# Designing a minibinder for a Parcubacteria nucleoid-associated protein

The starting design is a three-helix minibinder of 93 residues, set against a mostly helical surface of a nucleoid-associated protein from the Parcubacteria group. Every structure and effect on binding described here is computed, not measured.

Target: MSVFSKLKQFKDLRDQGKKLQDSLAGESATVNSGGVTLTMDGNFKLTGVAIDEDLLSPNRKEKLQNAIKDAHDDAIKKMQRIMASKMQEMGGMESLFGKK

Starting design: SEEEELDEEFEEIEESLESEIEDNEELNEAIKKQFKKVLKSILKALKFLFKVAAKVGKGSAKELKKGVQKAKKNLKKADKEIAKLEKKIAKSQ

Predicted starting complex, target first:
Amino acid sequence: MSVFSKLKQFKDLRDQGKKLQDSLAGESATVNSGGVTLTMDGNFKLTGVAIDEDLLSPNRKEKLQNAIKDAHDDAIKKMQRIMASKMQEMGGMESLFGKK
Amino acid sequence: SEEEELDEEFEEIEESLESEIEDNEELNEAIKKQFKKVLKSILKALKFLFKVAAKVGKGSAKELKKGVQKAKKNLKKADKEIAKLEKKIAKSQ
């Protein structure tokens, strides 16, 4: 294989990796648990928080705290599942490395 | 064991592609070394991304964010190593 063909092979692999990373970075996950709605991006950063008015009383403090923890766990899991799905849509390892 | 399976898969891929580089008679030793640096950077980036997806229900948000950031770092390194490779190829004319 010529040096130029091998270079192209590796540049294409790098470009596929960048395409995957960009696709994942553009994903957003939204979950609701116990009246708390969280939105999370592909860097696992919260980009949105909404809290039902019912949870904004002092006697609901513990319920709100638990809902936040549960929604945060759910958001992480949902984002990871989105990432796994995107990787599978690209054909996984076989597509990236050309194995048949 | 999903992480161990990914480590093994990436090791096999790296060894196979490094063998293709080493066996290529059209490449000089400096170019072979630079191809291997490019390969390592790309495979590290992909491995970090696949590991983040494989840990559903495991790993803290901090650890998962770190994995994504390491993948970004290695793709930027691959850009730099490809640029160096292109210079070496041009000099070998």

The binder's second helix lays nonpolar side chains along the target, from F35 beside target L7 and F10 to F50 beside target M87 and M93. Its first helix also covers target M93 and F97, while its third offers acidic partners to target K11, R14 and K18.

Each mutant carries replacements in the binder and is compared with the parent sequence, the best design so far.

## 1. E86->R

The E86->R mutant's predicted affinity seems about the same as that of the parent sequence, which stays. Arginine still rests on target L7, but trades a salt bridge with target K11 for a meeting of like charges. That bridge apparently contributes little.

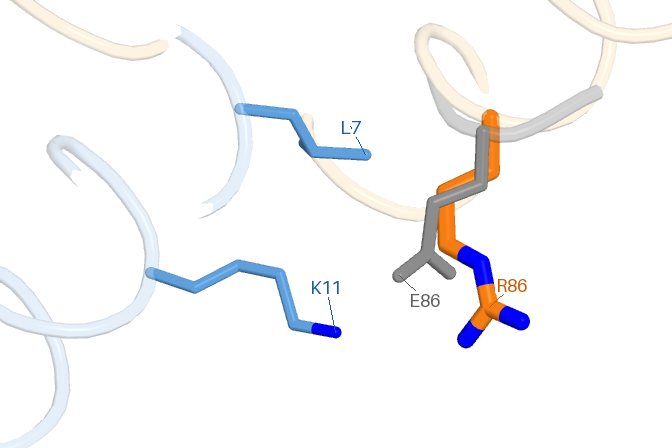
E86->R, with the old side chain in gray, the new in orange, and target L7 and K11 in blue. Each close-up shows one of several predicted models, with close polar atoms joined by dashes; the text counts only contacts that most of the models share.

## 2. L75->F

If L75->F were made, binding would be expected to improve. Both side chains lie against target G17, K18 and Q21, and binder I42 now also reaches target F10. Glycine has no side chain, so the broad ring plausibly fills the space over target G17 better. This mutant becomes the parent sequence.

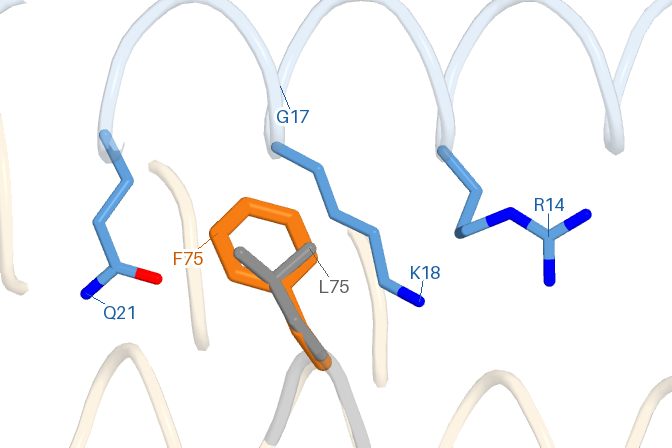
L75->F with target R14, G17, K18 and Q21.

## 3. E9->L, L39->E, F75->V, Q93->W

In this mutant, predicted binding is greatly diminished, and the parent sequence stands. Binder V75 loses target G17 and Q21, and E39 puts a charge against the ring of target F10. Binder L9 keeps target M93, while W93 adds target V3 to its contact with F4. The changes at 39 and 75 are the likeliest causes.

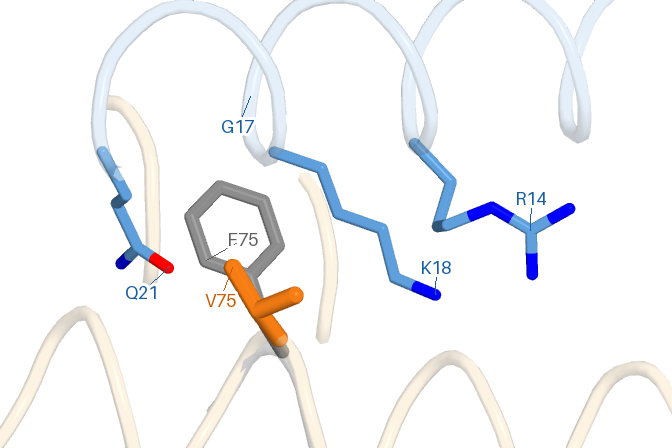
F75->V with target R14, G17, K18 and Q21.

## 4. F75->V

Following F75->V alone, the binder is predicted to bind less tightly, so F75 stays. The short, branched valine reaches only target K18, and binder V68 loses its backbone hydrogen bond to target Q21. The drop is smaller than in mutant 3, suggesting that the other replacements there added harm.

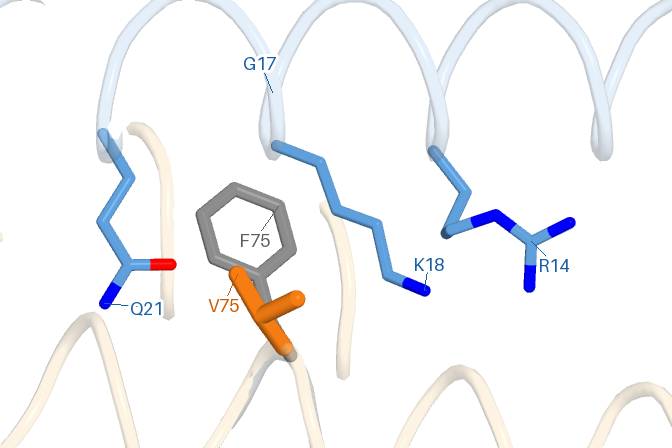
F75->V beside target R14, G17, K18 and Q21.

## 5. V56->E

The V56->E mutant appears to match the parent sequence in computed affinity and is not adopted. Valine in this loop leans on target Q80 and R81, whereas glutamate only grazes Q80. The valine's packing therefore looks dispensable.

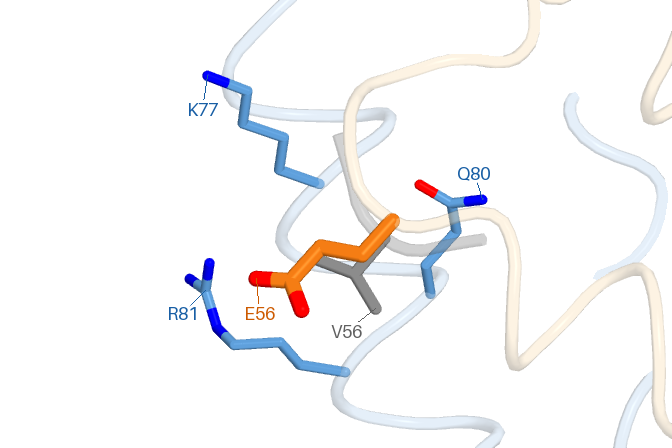
V56->E with target K77, Q80 and R81.

## 6. L39->M, L49->V, K72->Q, F75->L

Were these replacements made, binding would be expected to suffer, so none is kept. Binder M39 and Q72 retain their partners, V49 exchanges target Q21 for M87, and binder V68 loses its hydrogen bond to target Q21. Restoring L75 undoes the earlier favorable replacement, which may be explanation enough.

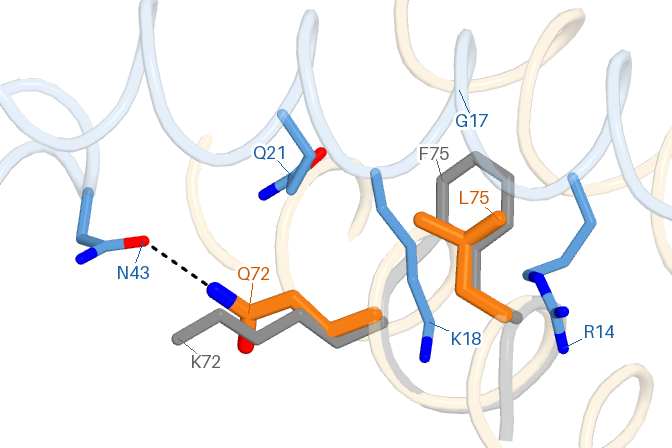
F75->L and K72->Q with target R14, G17, K18, Q21 and N43.

## 7. K76->A

With K76->A, modelled binding is essentially preserved, and the parent sequence remains. Neither side chain makes lasting contact with the target, despite sitting next to binder F75. Neighbors in a helix point about 100 degrees apart and can have very different roles.

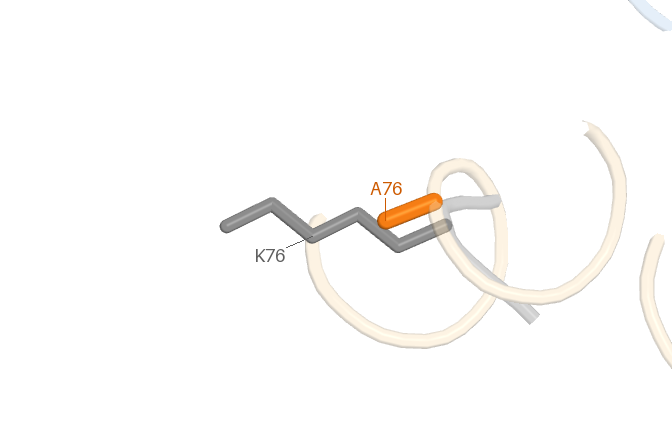
K76->A, with no target residue near enough to draw.

## 8. F10->W

After F10->W, the binder is predicted to bind about as tightly as the parent sequence, which is retained. Tryptophan covers target M93 and F97 just as phenylalanine does. New contacts appear elsewhere, including binder F50 with target L20, without evident benefit.

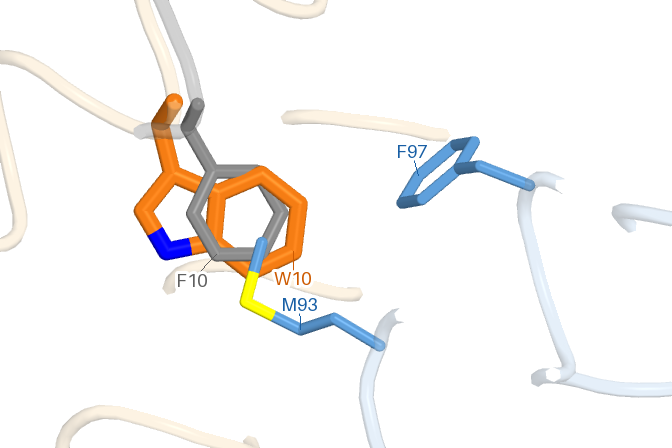
Binder F10->W with target M93 and F97.

## 9. F10->I, E26->Q, F75->Q, A78->D

This mutant's computed affinity is far lower, and it is set aside. Binder I10 loses target F97. Binder Q75 hydrogen-bonds to the backbone of target G17 but lacks the ring's flat surface, while positions 26 and 78 remain marginal. Removing the aromatic rings is a plausible cause, though the effects cannot be separated.

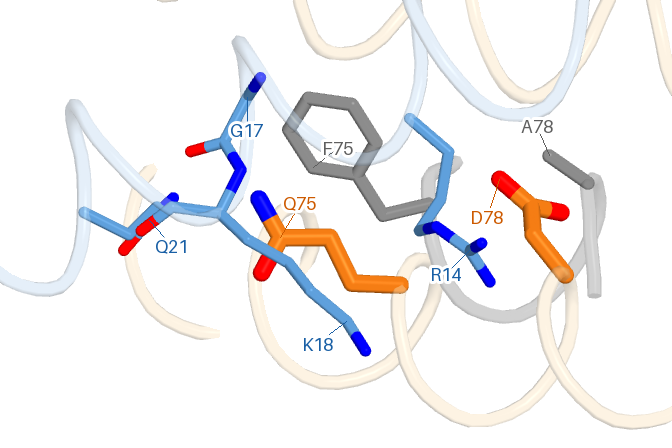
F75->Q and A78->D with target R14, G17, K18 and Q21.

## 10. L17->Y, V52->I, A53->P, V56->E

If these replacements were made together, modelled binding would improve. Binder Y17 settles against target F10 and F97, where leucine hardly reaches the target. Near the end of the second helix, I52 keeps target F44 and M83, and P53 keeps target A84 and M87 but lets go of M83. Binder E56 forms a salt bridge with target R81, while binder K55 and G57 lose backbone hydrogen bonds to target Q80.

The aromatic packing and the charge pair may each help. Yet V56->E alone gave neither that bridge nor a gain, so no single replacement can be credited. All four enter the new parent sequence.

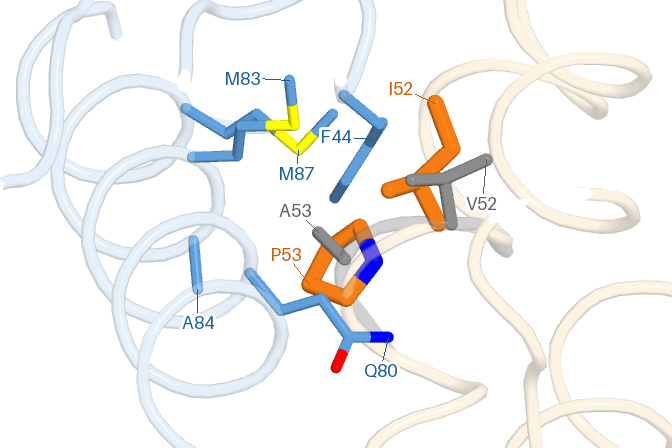
A53->P and V52->I with target F44, Q80, M83, A84 and M87.

## 11. I21->D, E26->Q, L27->M, I82->T

Here predicted binding is roughly preserved, and the parent sequence is unchanged. Binder D21 trades packing on target F10 for a salt bridge with target K6, which binder M27 also reaches. Binder T82 gives up target R14, binder A78 picks it up, and Q26 stays peripheral. Gains and losses may cancel.

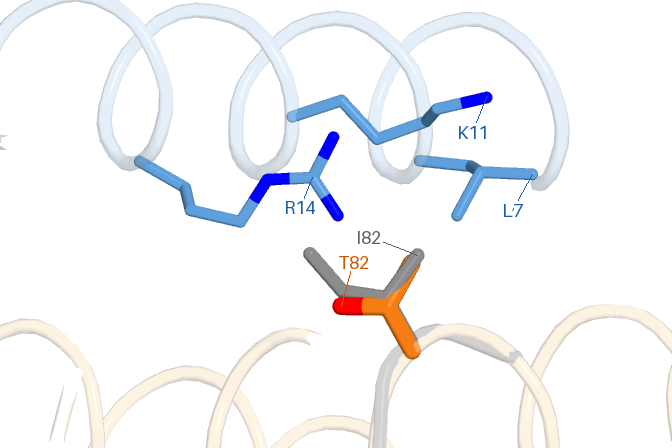
I82->T with target L7, K11 and R14.

## 12. E20->W, P53->H, K72->N, I89->W

Following these replacements, the binder is expected to bind much less tightly, and none is carried forward. Binder W20 forfeits the salt bridge to target K6, W89 loses target F4 and L7, and N24 no longer hydrogen-bonds to target M1. Binder H53 and N72 keep their partners. The bulky tryptophans may disturb the fit around the target's N-terminus.

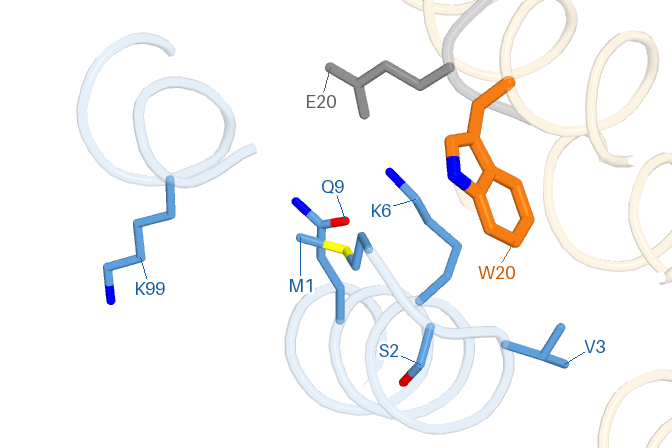
E20->W with target M1, S2, V3, K6 and Q9.

## 13. F35->R, E56->D, A78->I, D79->P

This mutant's predicted affinity falls far below that of the parent sequence, which stays. Binder R35 brings charge into a nonpolar patch and loses target V3 and L7. The shorter D56 misses target R81. P79 removes the salt bridges to target R14 and K18 and may distort the binder's third helix. Binder I78 gains packing on target R14, apparently too little to compensate.

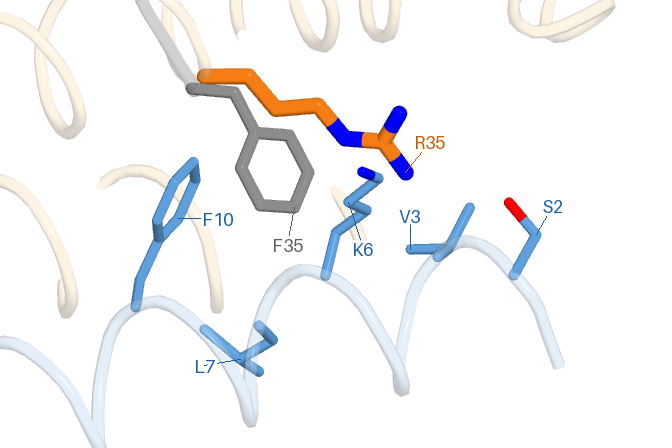
F35->R with target S2, V3, K6, L7 and F10.

## 14. I13->V, I52->K, D79->G, E86->R

With these replacements, binding would be severely compromised in the prediction, and the mutant is dropped. It cannot be placed reliably on the target, so its contacts are unknown. In the parent sequence, I52 sits on target F44 and M83, and D79 pairs with target R14 and K18. A charge at the first site and a flexible glycine at the second are reasonable suspects.

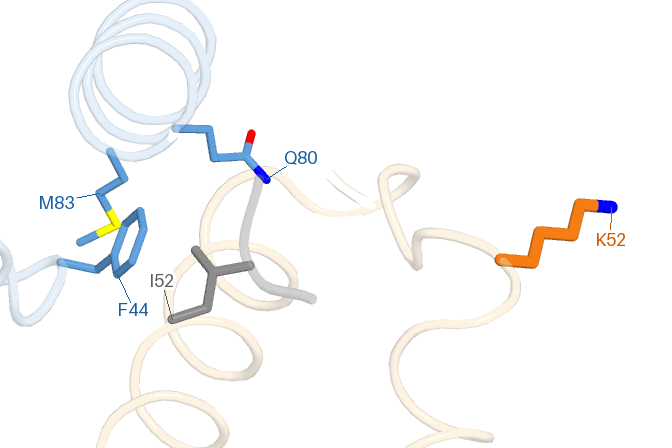
I52->K laid onto the parent sequence's pose, with target F44, Q80 and M83.

## 15. I13->Q, E26->Y, K55->S, A61->M

For this mutant, computed binding is about the same, and the parent sequence holds. Binder Q13 keeps target F97, Y26 lies against target M1 and S2, S55 hydrogen-bonds to target Q80, and M61 extends to target H72. Binder V68 loses its hydrogen bond to target Q21. Added contacts at the edges need not bring a net gain.

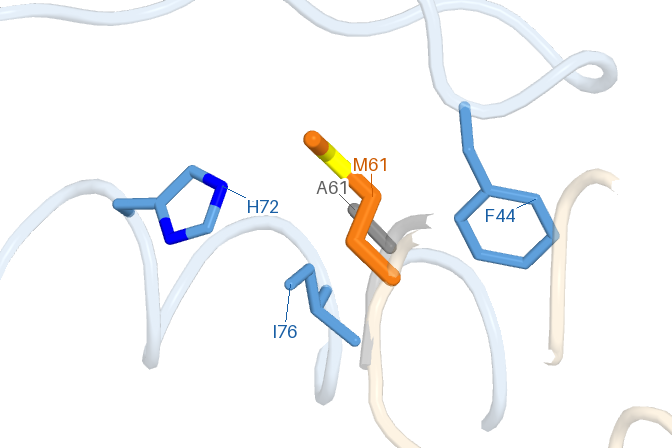
A61->M with target F44, H72 and I76.

## 16. K65->Q

Following K65->Q, the binder is expected to hold the target about as tightly as before, so K65 is kept. Glutamine stays against target F44 and adds a hydrogen bond to its backbone. That bond may merely replace one with water.

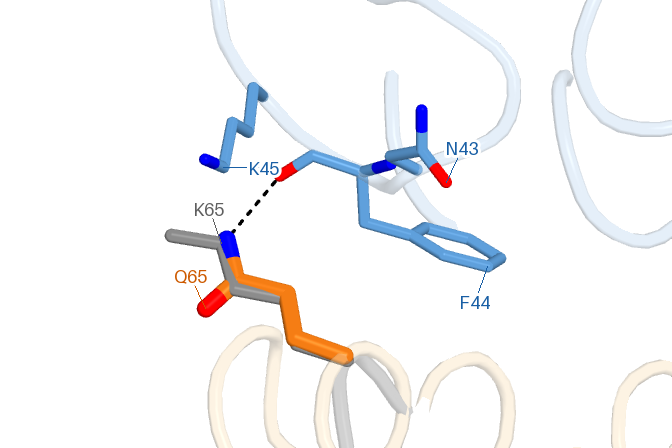
K65->Q with target N43, F44 and K45.

## 17. K65->R

The K65->R mutant seems level with the parent sequence in predicted affinity and is not adopted. Arginine keeps the charge but only brushes target N43 and F44, whereas lysine rests on F44. Position 65 appears tolerant of long polar side chains.

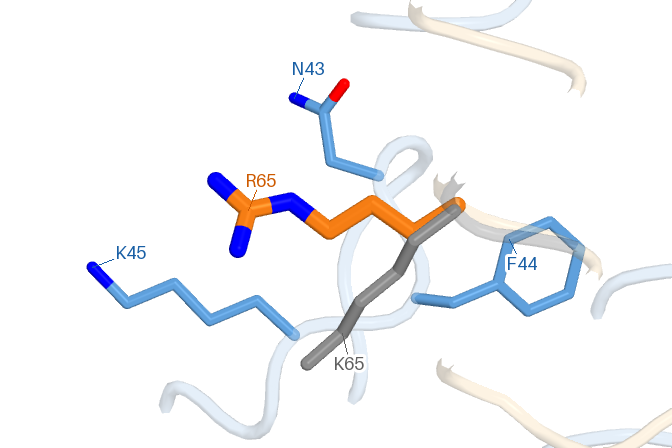
K65->R with target N43, F44 and K45.

## 18. E9->L, I13->F, L49->Q, I52->S

If these replacements were made, binding would be expected to weaken, so the parent sequence stands. Binder S52 keeps the backbone hydrogen bond to target Q80 but loses target F44 and M83. Binder Q49 trades packing on target Q21 for a hydrogen bond to the backbone of target G17. Binder L9 keeps target M93 and F13 gains it. Lost packing along the second helix plausibly outweighs these additions.

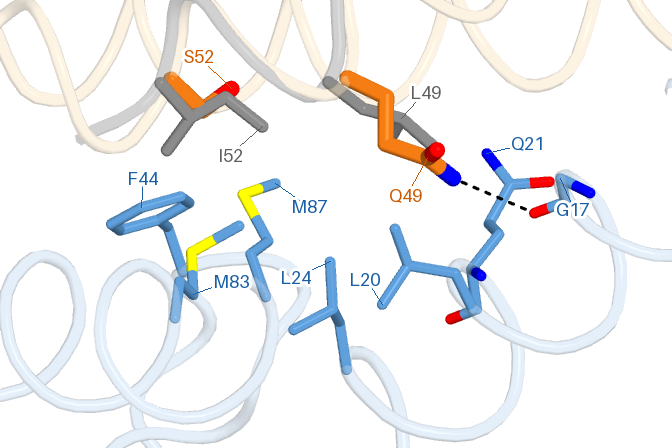
L49->Q and I52->S with target G17, L20, Q21, L24, F44, M83 and M87.

## What this target wants from a binder

The best design is mutant 10, which differs from the start by L17->Y, V52->I, A53->P, V56->E and L75->F. It is predicted to bind better than the starting design, and its interface is modelled with confidence.

Final design: SEEEELDEEFEEIEESYESEIEDNEELNEAIKKQFKKVLKSILKALKFLFKIPAKEGKGSAKELKKGVQKAKKNFKKADKEIAKLEKKIAKSQ

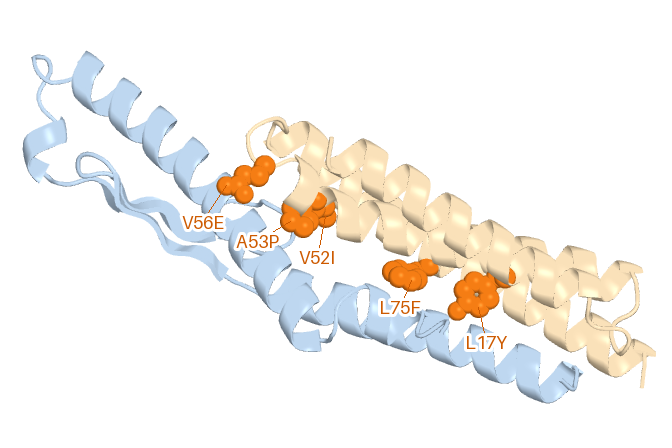
The final complex, with the target in pale blue, the binder in pale orange, and side chains that differ from the start as orange spheres.

The predictions favor phenylalanine at binder position 75, over target G17, K18 and Q21. It outperforms leucine and valine and is the only gain traced to a single replacement. They also favor binder Y17, I52, P53 and E56 as a set: a ring by target F10 and F97, nonpolar side chains by target F44, M83 and M87, and a glutamate reaching target R81.

Binder F35, L39, I42, L46, L49 and F50 form the nonpolar core of the modelled interface, while acidic E20 and D79 meet target K6, R14 and K18. None of these is tested alone. Binder positions 65, 76 and 86 tolerate the single replacements tried, and position 10 accepts tryptophan.

Judging from the combined mutants, the predictions disfavor charged or polar side chains at binder positions 35, 39, 49 and 52, tryptophan at 20 and 89, and proline or glycine at 79.